# A minibinder for enamine/imine deaminase

A lysine stands out from the β-sheet of the target, a Terrabacteria group enamine/imine deaminase, offering both a positive charge and a nonpolar stem. A 70-residue minibinder meets this site mainly through its first helix and third strand.

Target sequence: MSEKIYTKQAPEPLGPYSQAIATDKIVFMSGQLGLKDGKLAPDLAGQTKQAIMNLQSVLKEAGLSLENIVKTNCFLTNLDDFNEFNQVYAEFFGDIAPARSAVQVGKLPAGGIVEIEAIAVR

Starting binder: GYEEMREIILADAADYGRRVAAEGGEPELEPEREGDRASLEVTVGDTVFIFEFPVEMLDQVEAAFREANS

Backbone model:
Amino acid sequence: MSEKIYTKQAPEPLGPYSQAIATDKIVFMSGQLGLKDGKLAPDLAGQTKQAIMNLQSVLKEAGLSLENIVKTNCFLTNLDDFNEFNQVYAEFFGDIAPARSAVQVGKLPAGGIVEIEAIAVR
Amino acid sequence: GYEEMREIILADAADYGRRVAAEGGEPELEPEREGDRASLEVTVGDTVFIFEFPVEMLDQVEAAFREANS
């Protein structure tokens, strides 16, 4: 059985998707941008932090934490920013160290410069 | 647990292998090891993918990518 996860503490879905879908063992999380209250943080560091905080909020609704994340997919509009992105990312995931894929994309929704998608295991 | 994590990581590698195959280029794979972690950087044309995962999975991840890319 699967369950839709929703919290007002993370950005509202802007289309036909859920913030996350939880199964018995796996939680599939939609990608998060650095949005809070409809506004993007002004720079890469802020957007990275806010994207991870949004994932945190969705996980909390499912009774989980960042420690449950086993895989992240990171989408950046410019991989020249990878070192700066990684410094902020490591503040949250440095000890957890989930598997990670990182890729440069041409464009992200809402003018975002980073998006982080995650899969958690409970 | 561990088996779910392993399956998720390998499925992701296979998914990107198929995406690269659809683009038709010849990927260059650069594996690296650092302690208990490994990375696999895949370059095809102007596109770069960076995978990071537990070091013991390096052969499996590379194989999953290559099989799906072939």

All structures here are computed, and effects on binding are judged from those models rather than measured. Each mutant is made from the template, the best binder so far.

## Arginine in place of Ile8, serine in place of Phe49

What would you expect these mutations to do to binding? Probably weaken it. In the template, Ile8 nestles against the target's Ile26, Lys71 and Ile119, and Phe49 against its Val103. The mutant cannot be placed reliably. Lost nonpolar contact or repulsion from Lys71 could be responsible.

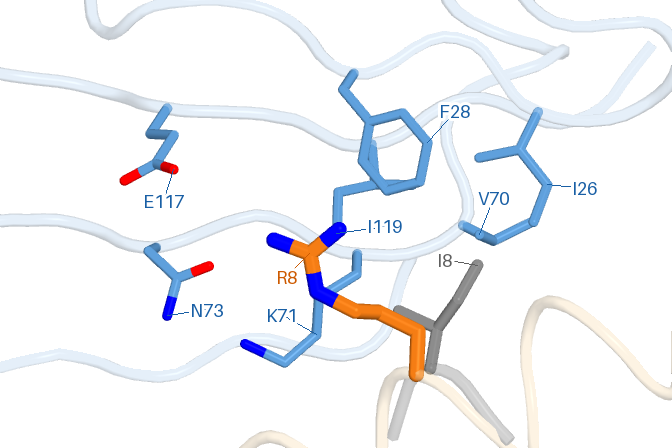
Arginine (orange) in place of Ile8 (gray), overlaid on the template's pose, with target residues (blue) including Ile26, Lys71 and Ile119. These views use one predicted model apiece and draw its polar contacts as dashes; the text follows the consensus of the predictions, so the two can differ.

## Tryptophan in place of Ile9

Is this mutation helpful, harmful or neutral? Harmful, by prediction. Ile9, on the first helix, rests against target Ala99. No convincing complex emerges with tryptophan, perhaps because its rings need too much room.

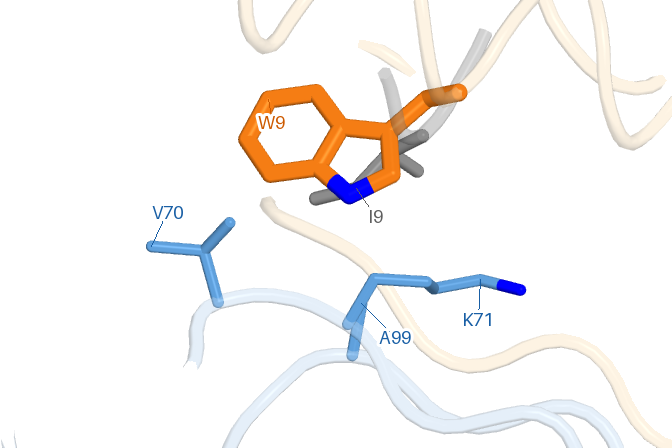
Tryptophan in place of Ile9, with target Val70, Lys71 and Ala99.

## Tryptophan in place of both Gly1 and Glu4

Do the tryptophans bring stronger binding than the template's? No, predicted binding weakens. Terminal Gly1 grazes target Val121, while helical Glu4 forms a salt bridge with target Lys25 and touches Ile26. The mutant's position is uncertain; added bulk or lost charge may contribute.

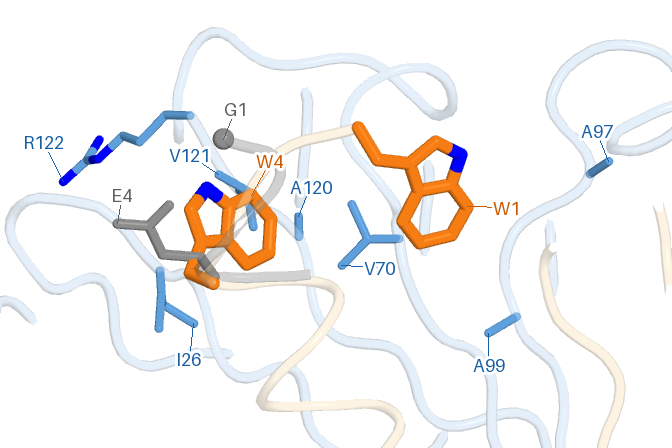
Tryptophan in place of Gly1 and Glu4, overlaid on the template's pose, with target residues including Ile26, Val70 and Val121.

## Asparagine in place of Asp12, isoleucine in place of Val48

How might this pair affect binding? It probably weakens it. Helical Asp12 forms a salt bridge with target Lys71 and hydrogen bonds with Asn73 and Ser101; Val48, on the third strand, meets target Leu79. The mutant has no dependable docking arrangement. Neutralizing Asp12 is a plausible cause, though not isolated here.

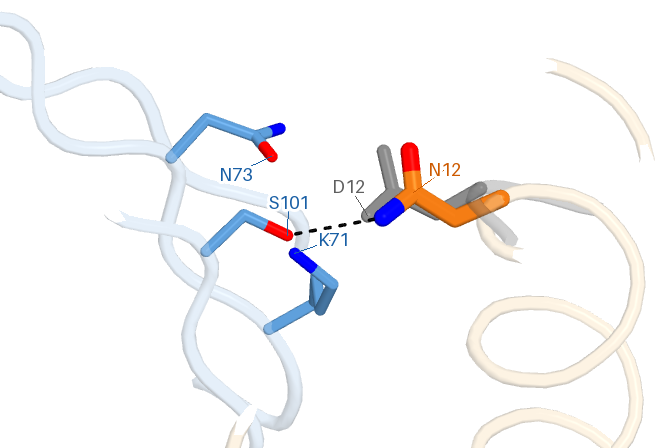
Asparagine in place of Asp12, with target Lys71, Asn73 and Ser101.

## Arginine in place of Glu52

How would you rate this charge reversal? It is predicted to hurt. Glu52, on the third strand, holds target Arg100 through a backbone hydrogen bond, packing and a salt bridge. The mutant finds no clear fit, plausibly because the two arginines repel.

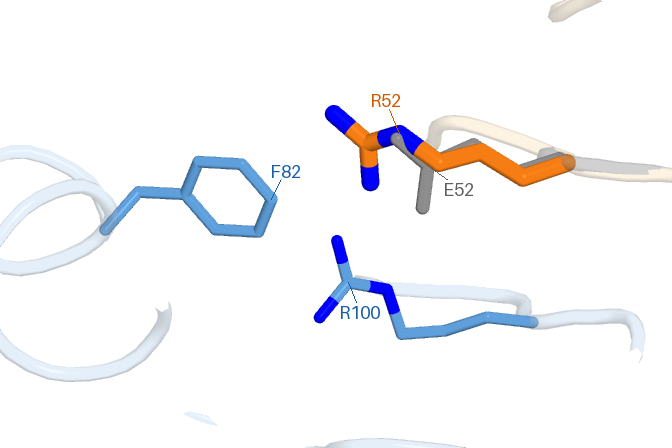
Arginine in place of Glu52, overlaid on the template's pose, with target Phe82 and Arg100.

## Isoleucine in place of Phe49

Does isoleucine here strengthen binding? Yes, much stronger binding is predicted. Phenylalanine lies against target Val103, whereas isoleucine only brushes it and Ala102. Those contacts do not explain the gain, though β-branched side chains generally suit strands. This mutant becomes the template.

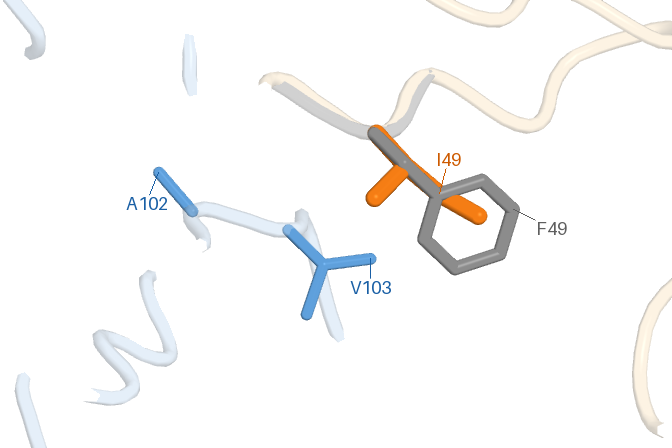
Isoleucine in place of Phe49, with target Ala102 and Val103.

## Valine in place of Ala13

What should valine here do to binding, if anything? Probably weaken it. Neither residue keeps a contact with the target. The cause may lie within the first helix, since valine favors helices less than alanine does.

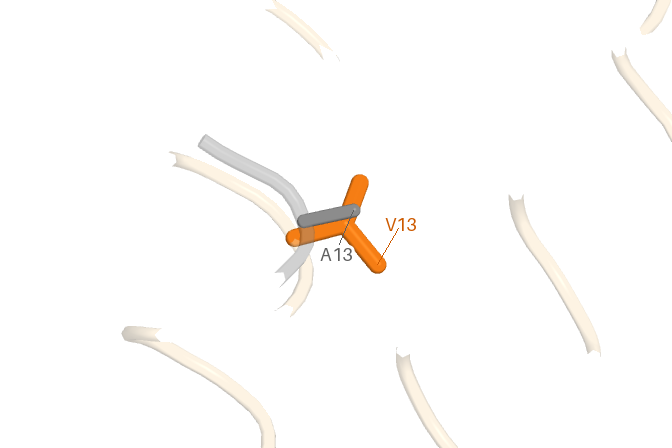
Valine in place of Ala13, with no target residue close enough to show.

## Arginine in place of Ile49, serine in place of Glu52

Do these strand mutations help, hurt or do neither? They hurt greatly in the prediction. Ile49 lightly touches target Ala102 and Val103, and Glu52 pairs with target Arg100. The mutant's placement is unreliable. Serine cannot supply that salt bridge, and arginine may suit the nonpolar patch poorly.

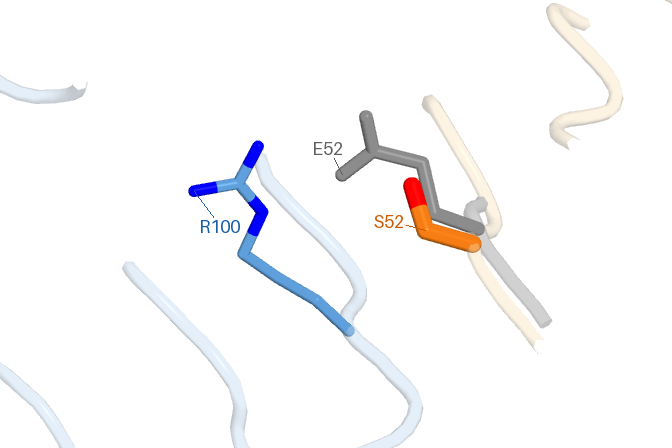
Serine in place of Glu52, with target Arg100.

## Tryptophan in place of Arg37

Does this mutant bind more tightly than the template? No, modelled binding is far weaker. From the second strand, Arg37 hydrogen-bonds to the target backbone at Ala97 and Pro98. Tryptophan lies against those residues and Ala99 without the hydrogen bonds. New contacts elsewhere, a backbone bond from binder Val48 to target Gln104 and packing of binder Ile49 against target Val103, apparently cannot compensate.

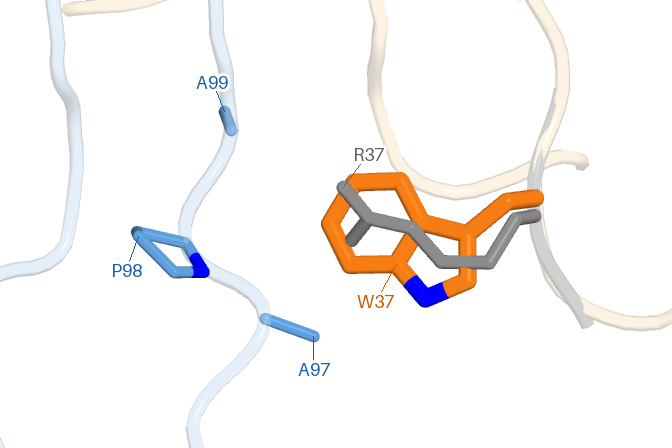
Tryptophan in place of Arg37, with target Ala97, Pro98 and Ala99.

## Arginine in place of Tyr2

What effect on binding would you expect here? It probably strengthens. Neither residue, at the start of the first helix, steadily touches the target, so contacts leave the gain unexplained. Arg2 joins Ile49 in the template.

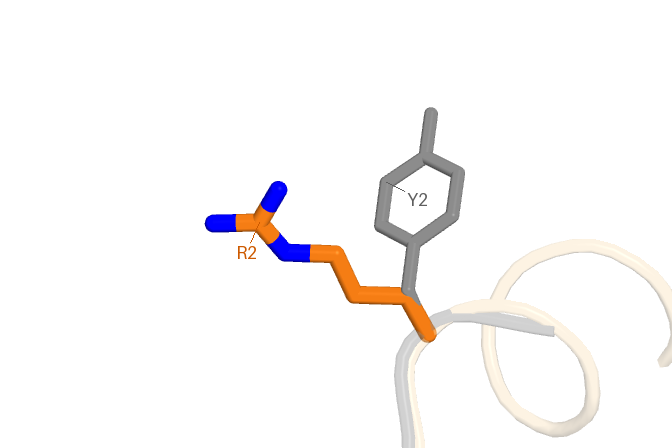
Arginine in place of Tyr2, with no target residue near enough to draw.

## Aspartate in place of Glu52

Is the shorter acid better, worse or equivalent? Worse, by prediction. Aspartate keeps both the backbone bond and the salt bridge to target Arg100, and adds packing against it. The contacts show no obvious loss; glutamate's reach may allow better geometry.

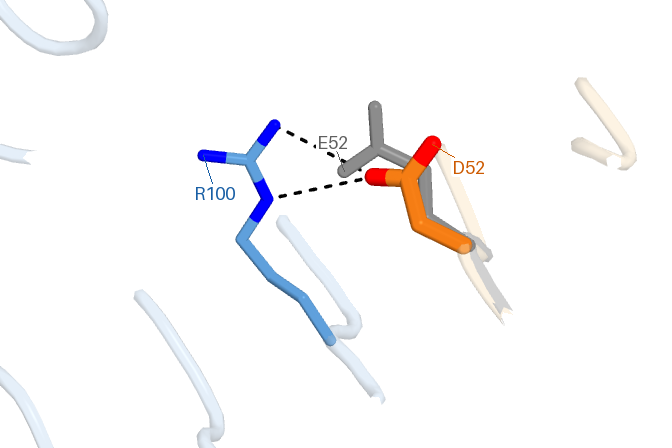
Aspartate in place of Glu52, with target Arg100.

## Alanine in place of Asp12

Does alanine improve on the template? No, computed binding weakens sharply. The salt bridge to target Lys71 and hydrogen bonds to Asn73 and Ser101 disappear, leaving a glancing touch on the lysine. Binder Tyr16 gains contact with target Ser101, but seemingly cannot replace the carboxylate.

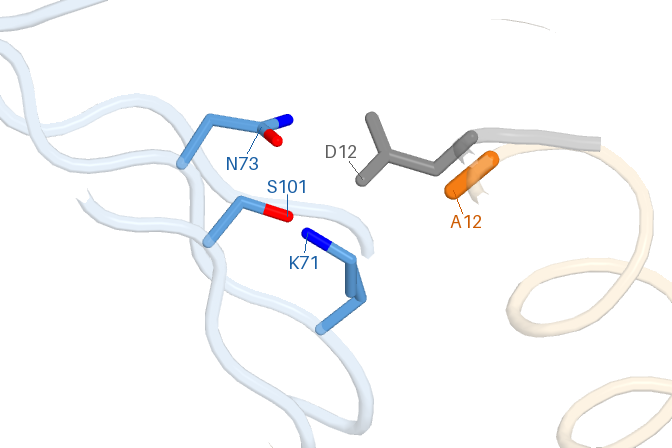
Alanine in place of Asp12, with target Lys71, Asn73 and Ser101.

## Glutamine in place of Glu4, proline in place of Glu26

What might these mutations do to binding? Probably strengthen it. Gln4 gives up the salt bridge to target Lys25, keeps contact with Ile26 and adds Val121. Binder position 26 has no steady target contact before or after, though proline might stiffen its loop. Either mutation could be responsible, and both enter the template.

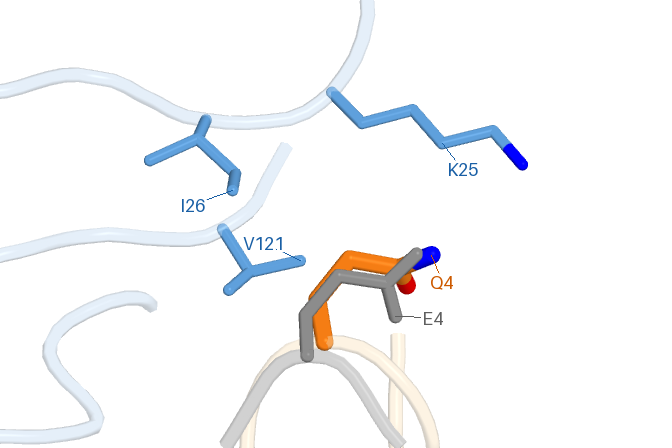
Glutamine in place of Glu4, with target Lys25, Ile26 and Val121.

## Tryptophan in place of Gly1, phenylalanine in place of Ile9

How do you rate this aromatic pair? It is predicted to hurt badly. Gly1 skims target Val121 and Ile9 meets target Ala99, but the mutant yields no trustworthy complex. Crowding at either position would fit the earlier tryptophan results.

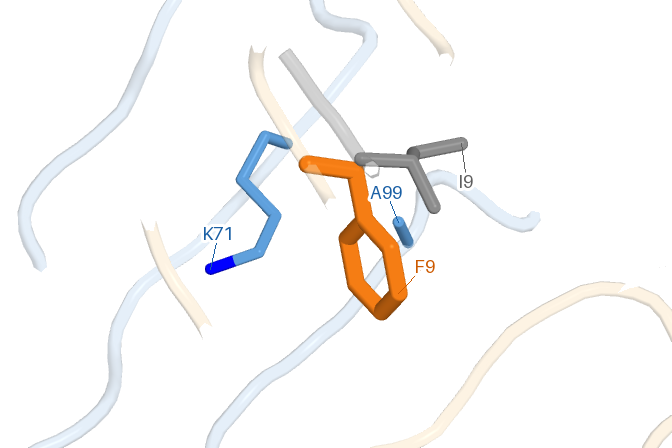
Phenylalanine in place of Ile9, with target Lys71 and Ala99.

## Leucine in place of Arg37, tryptophan in place of Ile50

Does this pair tighten binding? No, it is expected to be much weaker. Leu37 loses arginine's hold on target Ala97 and Pro98. On the third strand, Trp50 preserves contact with target Phe82 and the backbone bond to Ala102.

Elsewhere, binder Asp12 gains contacts with target Lys71, Asn73 and Ser101, while binder Tyr16 and Phe51 lose theirs with Ser101 and Lys71, respectively. Losing arginine is a likely cause, but tryptophan may contribute.

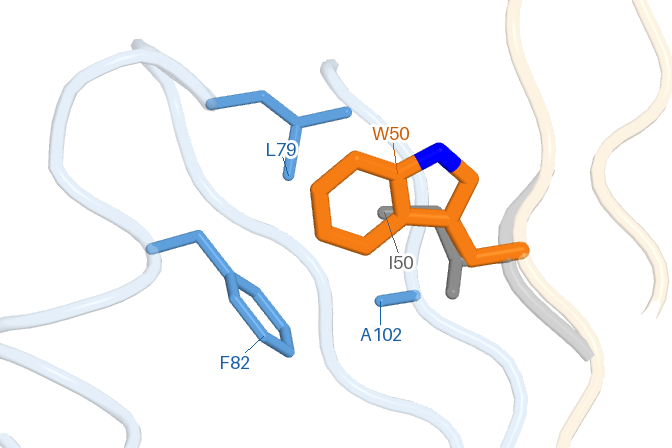
Tryptophan in place of Ile50, with target Leu79, Phe82 and Ala102.

## Valine in place of Ile50, threonine in place of Glu52

What would these smaller side chains do to binding? Probably weaken it. Both backbone bonds survive, but Val50 no longer reaches target Phe82 and Thr52 loses the salt bridge to target Arg100. Side chains appear to matter beyond strand pairing, though the two effects are not separated.

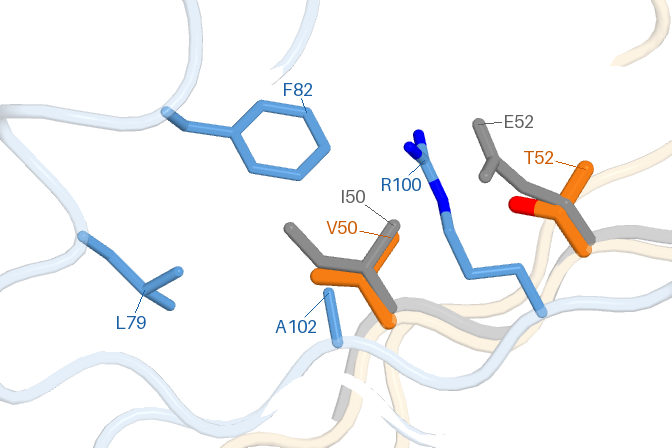
Valine in place of Ile50 and threonine in place of Glu52, with target Leu79, Phe82, Arg100 and Ala102.

## Threonine in place of Phe51

Is this third-strand mutation helpful, harmful or neutral? Very harmful, in the models. It trades packing against target Lys71 for a hydrogen bond to Ser101. Binder Tyr16 switches from Ser101 to target Asn73, binder Asp12 gains contacts with Lys71 and Asn73, and binder Ile50 leaves target Phe82. The new contacts seem a poor substitute for the ring's nonpolar surface.

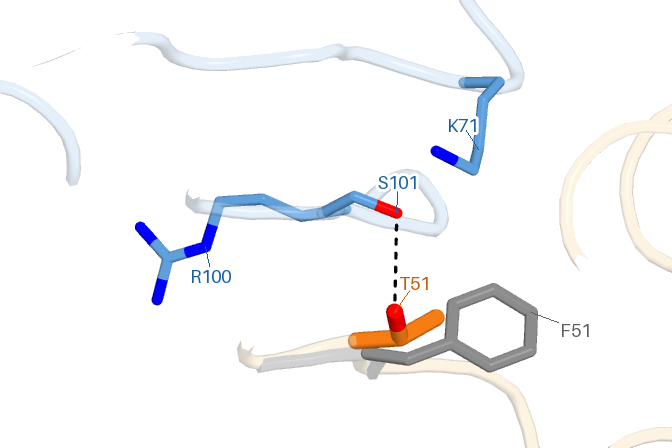
Threonine in place of Phe51, with target Lys71, Arg100 and Ser101.

## What this target wants from a binder

The best design carries Arg2, Gln4, Pro26 and Ile49, and is predicted to bind far better than the starting binder.

Final sequence: GREQMREIILADAADYGRRVAAEGGPPELEPEREGDRASLEVTVGDTVIIFEFPVEMLDQVEAAFREANS

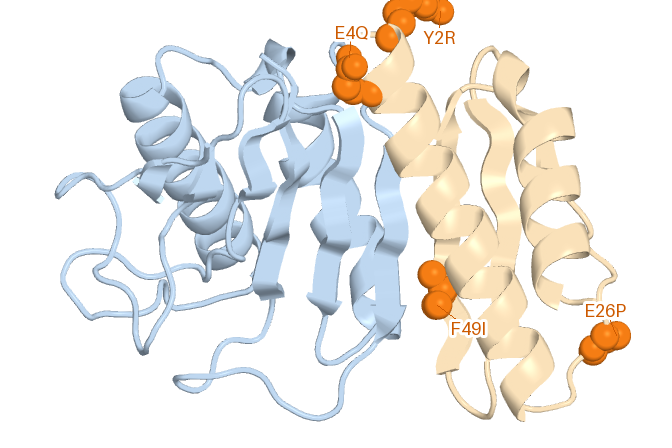
The final complex, with the target pale blue, the binder pale orange and side chains that differ from the start as orange spheres.

The predictions favor a binder that surrounds target Lys71 with an acid, Asp12, and nonpolar side chains, Ile8 and Phe51. Its third strand pairs with the target backbone at Arg100 and Ala102, with Glu52 matching that arginine's charge and Ile50 reaching target Phe82. Binder Arg37 donates hydrogen bonds to the neighboring target loop. Along the helix, Met5 and Ile9 cover target Val70 and Ala99, and Tyr16 hydrogen-bonds to target Ser101.

The models also prefer isoleucine to phenylalanine at binder position 49, arginine at 2, and Gln4 together with Pro26. They argue against removing the charges at 12, 37 or 52, shortening Glu52, replacing Phe51 with a small polar residue, and putting a bulky aromatic at 9 or valine at 13.